# Side-chain swaps in a minibinder against a YopX protein domain-containing protein

The target is a bacterial YopX protein domain-containing protein.

Target sequence: MTIRYFRRVEERINESAWLIEQKNTVTEYDEDADVGFIGGRIQFKDGSVFHFKEILIGEKRHYRFHYMDGENNLISRWDTAPHHKELKTFPYHVHLADAVKECESVTLIGILDKIETIVIDRLEDLS

Starting binder sequence: NILRFEFPQRTRSGRIVIADVEFDEDDINFDSIMDAWRRLERVAQKNGVSSEDLRKAQLDVLRGLLAN

Computed backbone of the complex, before any changes:
Amino acid sequence: MTIRYFRRVEERINESAWLIEQKNTVTEYDEDADVGFIGGRIQFKDGSVFHFKEILIGEKRHYRFHYMDGENNLISRWDTAPHHKELKTFPYHVHLADAVKECESVTLIGILDKIETIVIDRLEDLS
Amino acid sequence: NILRFEFPQRTRSGRIVIADVEFDEDDINFDSIMDAWRRLERVAQKNGVSSEDLRKAQLDVLRGLLAN
Repeated sequence: MTIRYFRRVEERINESAWLIEQKNTVTEYDEDADVGFIGGRIQFKDGSVFHFKEILIGEKRHYRFHYMDGENNLISRWDTAPHHKELKTFPYHVHLADAVKECESVTLIGILDKIETIVIDRLEDLS
Repeated sequence: NILRFEFPQRTRSGRIVIADVEFDEDDINFDSIMDAWRRLERVAQKNGVSSEDLRKAQLDVLRGLLAN
């Protein structure tokens, strides 16, 4: 349900505050109409940047989650774009730097979990 | 079929401006919603519509899509 989901997302972002350099988030919803959206930009202390937007219209989800390194190169993108209808997980798919592959529908919280791991590993570089 | 929505918006000066958006019913997706929202943003920026009213208009787009 929309308000619990958005509240949980905000809580999850706050749990990563120690890794965040700056962030900006926007959340709007109408519980009665069952519509809403959340969006934002998070810059992490390793220089990487996460842009995200998720739009809820009843039971339908439309999203774009876009993770980049400190030089603005794409690391991963997860979206529900209309392209790649041939994939069995359509409209859900992930873009790697130069490839598209099938993936299950993802949650924003799950993506934030993955990004946290990446940022921690990069900051802890064990060289 | 084309879905058309019109959003009368009151500017800070009290003037009413109309922002409109269109959707192809068969092509409602993230990109088409973002295109509609960008149109609303441009009209709001040009005419001095508040961020609060812009976000309300953005929700109205979603309400219209749900109803159709």

Every complex described here is a computed model, and every binding outcome is a prediction drawn from such models rather than a measurement.

## The binder's loop and two helices

The first candidate makes two swaps in a binder loop: I to Q at position 28 and N to L at position 29. In the starting design, I28 grazes target H62 and N29 rests on target P82. The predicted effect is strongly negative, and no reliable bound arrangement emerges. The loop may help position the first helix, though either swap could be responsible. The starting design remains the incumbent, the design to beat.

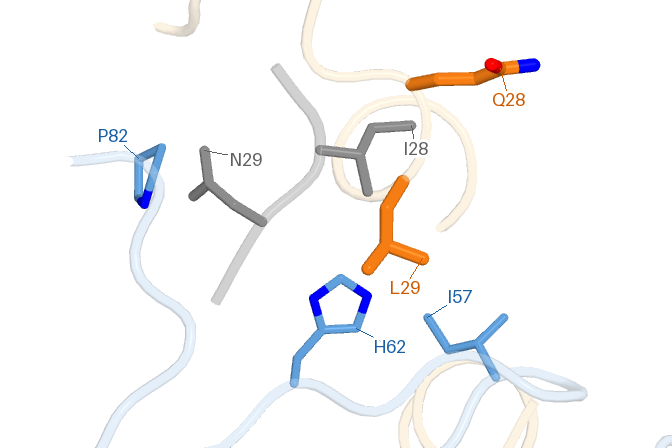
The swaps I to Q at position 28 and N to L at position 29 are overlaid on the incumbent's pose, with old side chains gray, new ones orange and target I57, H62 and P82 blue. Here and below, any dashes link polar atoms that lie close in one sampled model; the discussion ignores those that don't recur across predictions.

In the second helix, the next candidate changes Q to A at position 58 and L to R at position 65. Q58 touches target F37, and L65 touches target I57. The pair has a large negative predicted effect and leaves the binder's placement uncertain. Alanine may be too short to reach the ring, while arginine brings a charge to a nonpolar contact.

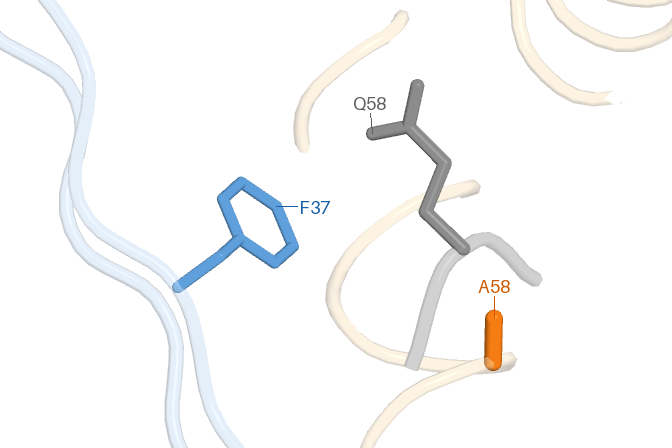
Q to A at position 58 is overlaid on the incumbent's pose beside target F37.

Three swaps come together next: F to W at position 30, R to Q at position 55 and L to R at position 66. F30 nestles among target K53, I55, H62, Y63 and R64; R55 forms a salt bridge with target E28; and L66 lies against target V35 and I57. The predicted effect is sharply negative, with no dependable complex. Glutamine cannot keep the salt bridge, but that cost cannot be separated from the other changes.

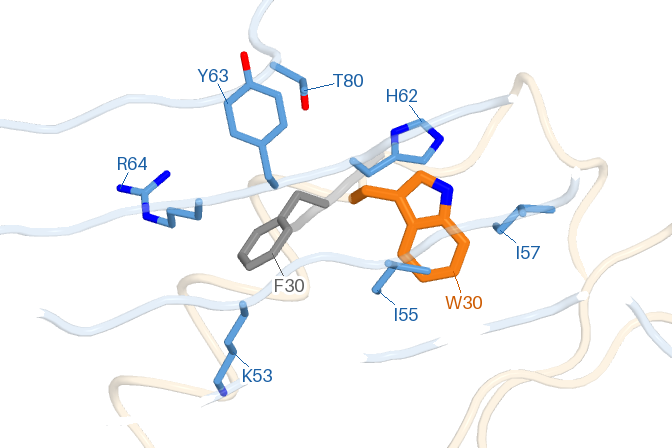
F to W at position 30 is shown among target K53, I55, H62, Y63 and R64.

Another candidate pairs F to P at position 30 with L to K at position 59. F30 occupies the site around target H62, while L59 covers target E28, Y29, V35 and F37. Here the predicted effect is heavily negative, and the binder finds no convincing placement. Proline gives up a broad aromatic surface, and lysine may be costly to bury where leucine sits.

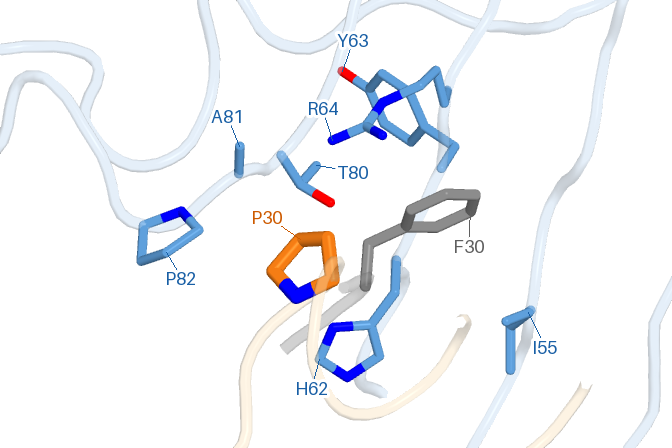
F to P at position 30 is superimposed on the incumbent's pose near target I55, H62, Y63 and R64.

Aromatic rings enter with N to F at position 29 and L to Y at position 59. The old side chains touch target P82 and the patch around target V35, respectively. The result is a strongly negative predicted effect, without a trustworthy pose. Crowding by either larger side chain is a plausible cause.

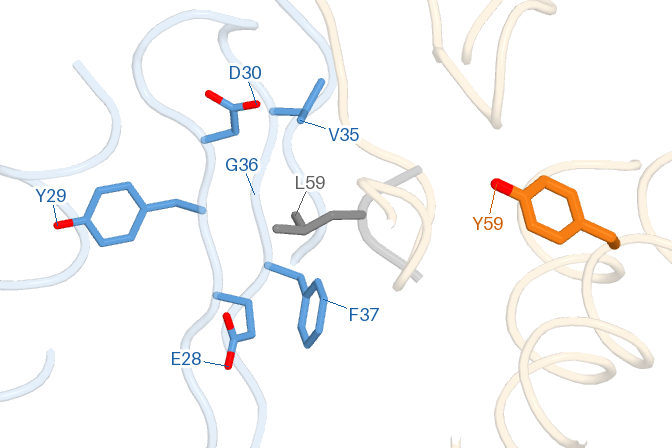
L to Y at position 59 is overlaid on the incumbent's pose near target E28, Y29, V35 and F37.

## The helix faces over target V35, I55 and I57

The next candidate combines D to P at position 20 with L to K at position 66. D20, in the binder's second strand, has no lasting contact with the target; L66 touches target V35 and I57. The predicted effect is positive, and both swaps pass into a new incumbent.

K66 keeps both of leucine's partners, reaches target G58 and donates a hydrogen bond to the backbone of target A33. Binder R55 also gains contact with target V26. Lysine probably suits this spot because its hydrocarbon stem can pack while its amino group reaches a polar partner. The proline may contribute too, so neither swap earns sole credit.

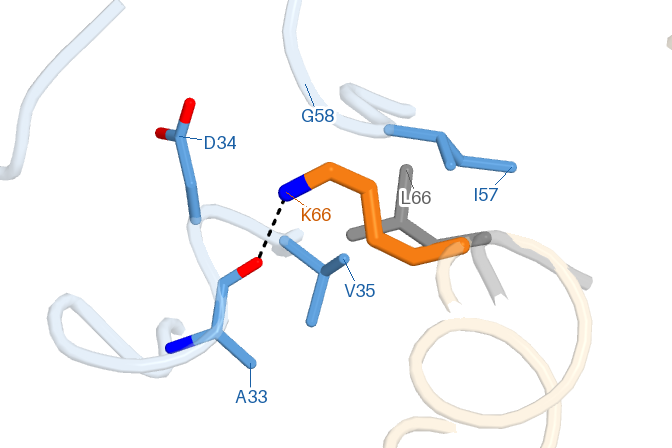
L to K at position 66 is shown with target A33, D34, V35, I57 and G58.

On this background come W to F at position 37 and L to G at position 65. Binder W37 lies against target F37 and I55, and L65 against target I57. Their joint predicted effect is steeply negative, and the modelled pose is unreliable. Both swaps remove nonpolar surface, and glycine may also loosen the end of the helix.

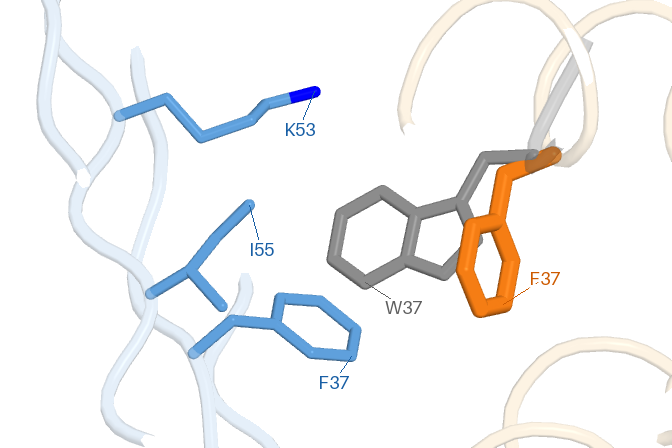
W to F at position 37 is superimposed on the incumbent's pose beside target F37, K53 and I55.

Next, R to L at position 55 accompanies L to Y at position 62. R55 touches target V26 and pairs with target E28, while L62 fits among target V35, G36, I55 and I57. The predicted effect is negative by a wide margin, with no settled binding mode. The lost charge pair may matter, and tyrosine may be too bulky or polar for the site that L62 fills.

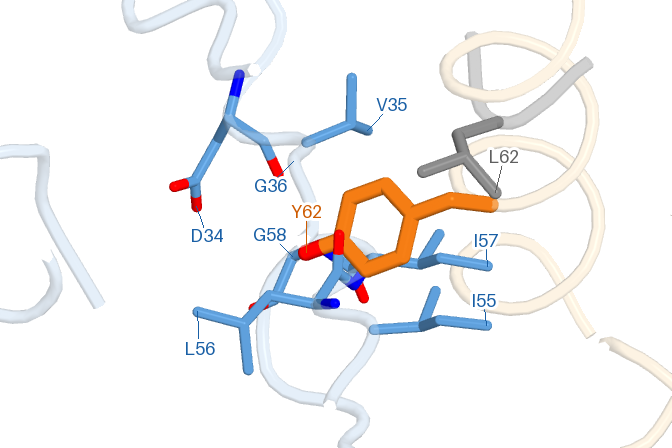
L to Y at position 62 is overlaid on the incumbent's pose among target V35, G36, I55 and I57.

## The first helix and the supporting scaffold

A single swap, F to D at position 30, replaces the ring that contacts target K53, I55, H62, Y63 and R64. Its predicted effect is strongly negative. The aspartate touches only target H62, with which it forms a hydrogen bond. Binder M34 picks up target I55, H62 and Y63, while binder L59 loses target V35. Despite the positively charged residues nearby, this site appears to favor broad packing over a small acidic group.

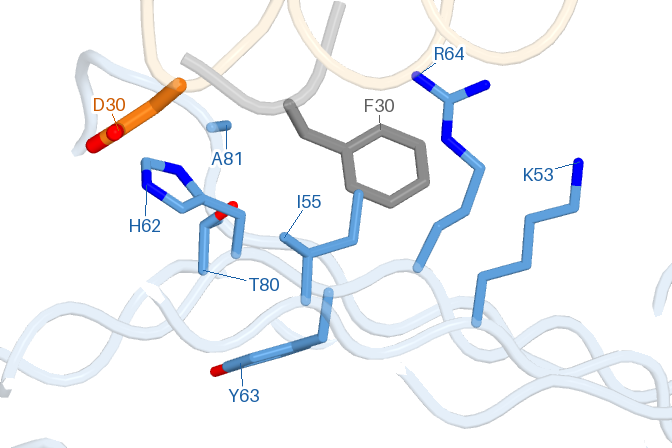
F to D at position 30 is shown among target K53, I55, H62, Y63 and R64.

The following candidate carries W to F at position 37, S to E at position 51 and A to G at position 57. W37 contacts target F37 and I55, whereas S51 and A57, in the second helix, have no consistent target partners. Together they have a positive predicted effect, and all three join the incumbent.

Binder F37 retains tryptophan's partners and adds target K53, and binder L59 gains target D30. The smaller ring may fit more comfortably, although its contribution is not isolated. Its acceptance here points to glycine at position 65 as the likelier problem in the earlier pairing.

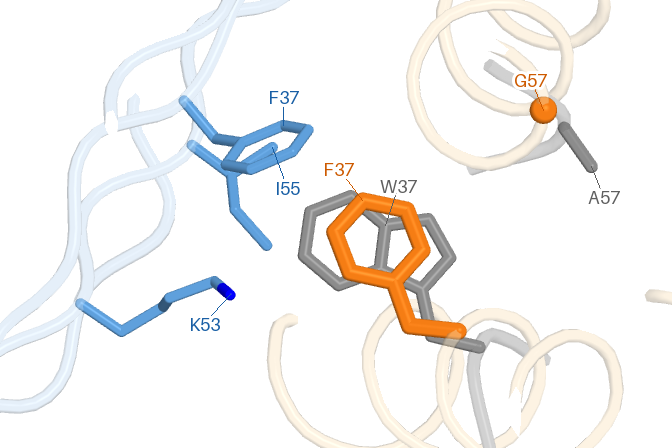
W to F at position 37 and A to G at position 57 are shown with target F37, K53 and I55.

In the binder's first strand, F to I at position 7 changes a residue that makes no sustained contact with the target. The predicted effect is positive, so this candidate becomes the incumbent. I7 likewise has no steady target partner, and the contacts do not explain the gain. Isoleucine's preference for strands might help the binder's own fold.

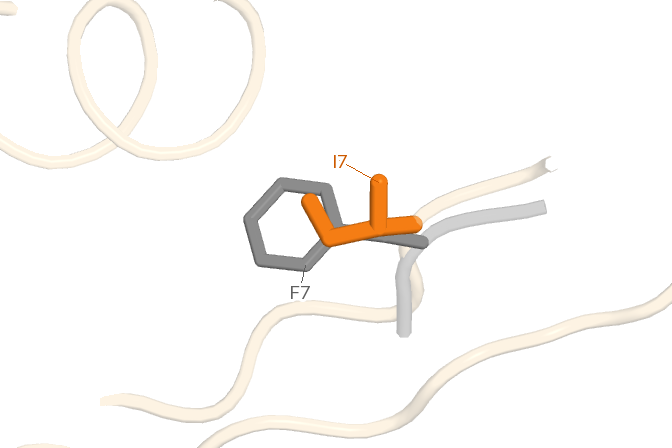
F to I at position 7 is shown with no target residue close enough to draw.

## The patch around target E28 and F37

The next candidate changes K to E at position 56 and L to Q at position 59. K56 has no regular target partner, but L59 now lies against target E28, Y29, D30 and V35. A large negative predicted effect follows, with no credible pose. Lysine, tyrosine and glutamine at position 59 have all appeared in poor candidates, suggesting a preference for leucine, though none is tested alone. The new glutamate could also be repelled by this acidic region.

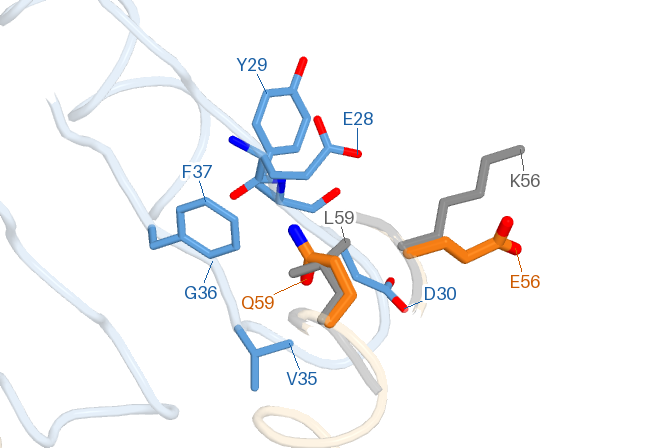
K to E at position 56 and L to Q at position 59 are overlaid on the incumbent's pose near target E28, Y29, D30 and V35.

Another combines I to P at position 28, F to Y at position 37 and R to Q at position 55. I28 brushes target H62, and binder F37 meets target F37, K53 and I55. R55 rests on target V26 and F37 while pairing with target E28. The predicted effect is severely negative, and the complex is poorly defined. Losing the salt bridge is again a possible cause, alongside a stiffened loop and a hydroxyl added to a largely nonpolar contact.

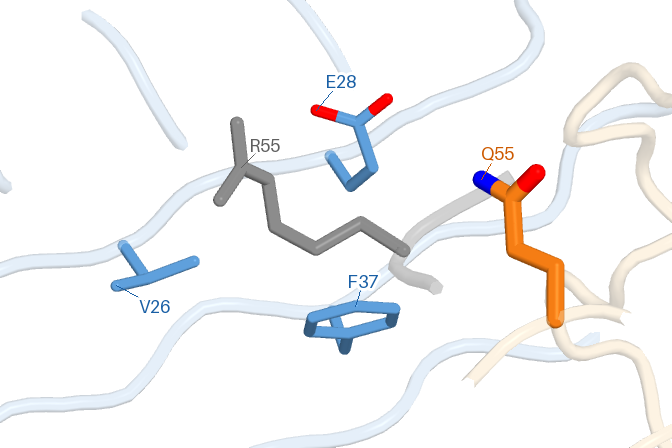
R to Q at position 55 is superimposed on the incumbent's pose beside target V26, E28 and F37.

## The nonpolar centre and the site around target H62

Now N to Y at position 29 joins F to R at position 37 and L to F at position 62. In the incumbent, N29 only skims target H62, binder F37 covers target F37, K53 and I55, and L62 contacts target V35, G36, I55 and I57. The predicted effect is strongly negative, leaving no reliable contacts to inspect. Arginine may be repelled by target K53, and a rigid ring may fit poorly at position 62.

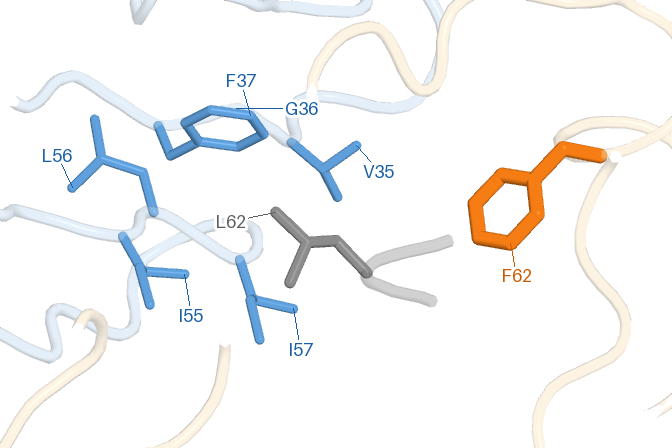
L to F at position 62 is overlaid on the incumbent's pose among target V35, G36, I55 and I57.

A further candidate makes the swaps F to Y at position 37 and L to E at position 65. The old ring touches target F37, K53 and I55, and the leucine touches target I57. This pair has a sharply negative predicted effect, and its placement is uncertain. Both swaps add polarity to nonpolar contacts, where shedding water would probably be especially costly for glutamate.

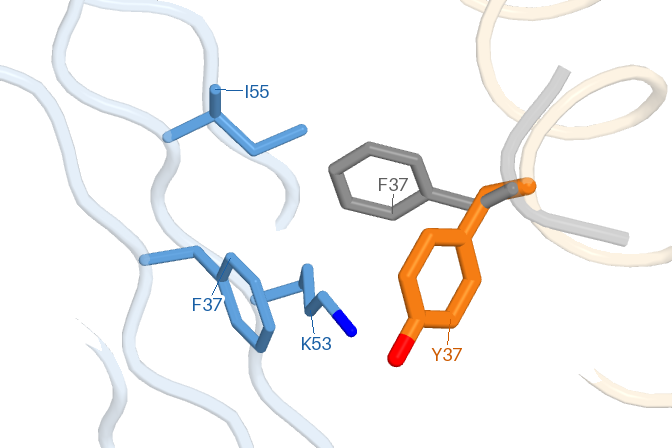
F to Y at position 37 is superimposed on the incumbent's pose beside target F37, K53 and I55.

Next come F to L at position 30 and L to W at position 62. F30 fills the site around target H62, while L62 sits over target V35, G36, I55 and I57. The predicted effect is heavily negative, with no dependable bound structure. Leucine may underfill the first site and tryptophan overfill the second. Every aromatic tried at position 62 has fared badly, though always alongside other swaps.

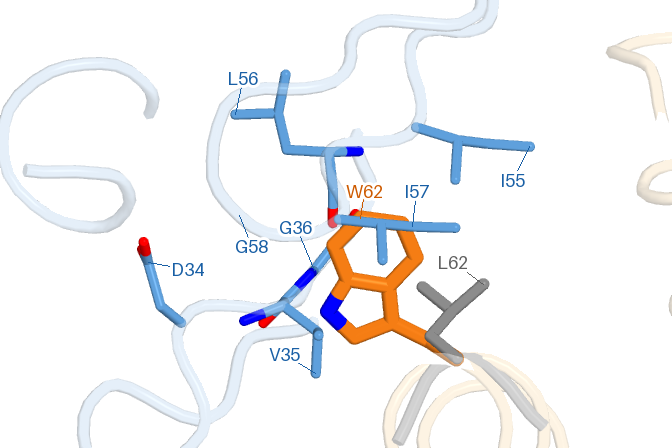
L to W at position 62 is overlaid on the incumbent's pose among target V35, G36, I55 and I57.

F to W at position 30 now appears alone, enlarging the ring that meets target K53, I55, H62, Y63 and R64. The predicted effect is roughly neutral, and the incumbent stays. W30 keeps those partners and adds target A81. Elsewhere, binder D31 loses its salt bridge to target R64, binder I33 loses target I55, and binder R63 loses target A33. The gain and losses may cancel. This tolerance suggests that the earlier candidate containing W30 suffered mainly from its swaps at positions 55 or 66.

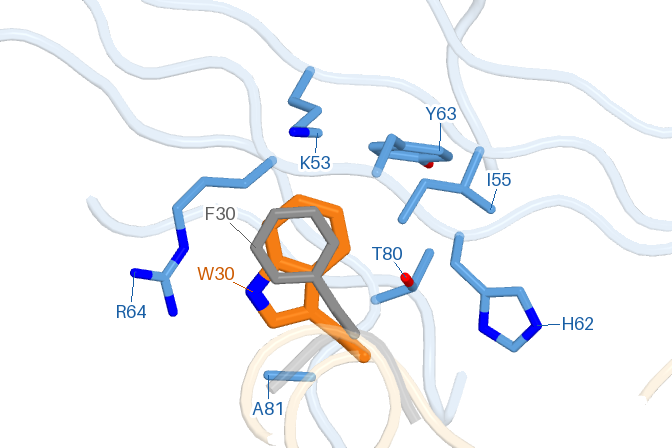
F to W at position 30 is shown with target K53, I55, H62, Y63, R64 and A81.

## The whole interface

The best design is the incumbent established by F to I at position 7. It also carries P20, F37, E51, G57 and K66, and relative to the start their combined predicted effect is strongly positive.

Final binder sequence: NILRFEIPQRTRSGRIVIAPVEFDEDDINFDSIMDAFRRLERVAQKNGVSEEDLRKGQLDVLRGLKAN

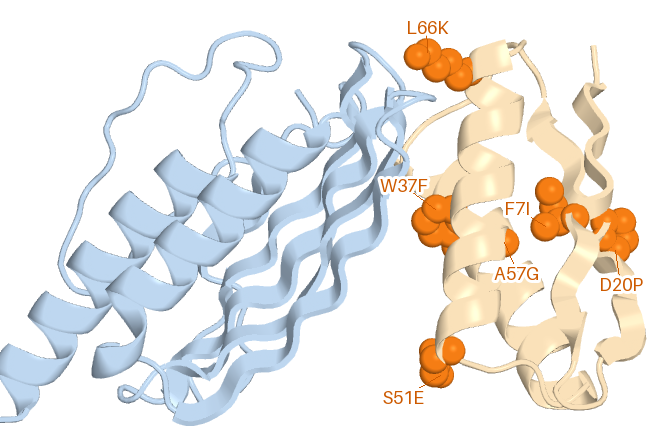
The final complex shows the target in pale blue and the binder in pale orange, with side chains that differ from the start as orange spheres.

The predictions favor two helices presenting a nonpolar face to the target's strands. On the first helix, they favor an aromatic ring at position 30, with F and W comparable, and F at position 37, supported by I33 and M34. On the second, they favor leucines at positions 59, 62 and 65 across the surface around target V35, I55 and I57, with binder Q58 against target F37.

Around this core, the favored design pairs binder D31 with target R64, binder R55 with target E28 and binder R63 with target D30, while binder K66 combines packing with a backbone hydrogen bond. The clearest swap to avoid is aspartate at position 30. Evidence from combined swaps also argues against aromatics at position 62, polar or charged replacements at positions 37, 59 and 65, glycine at position 65, and removing the arginine at position 55.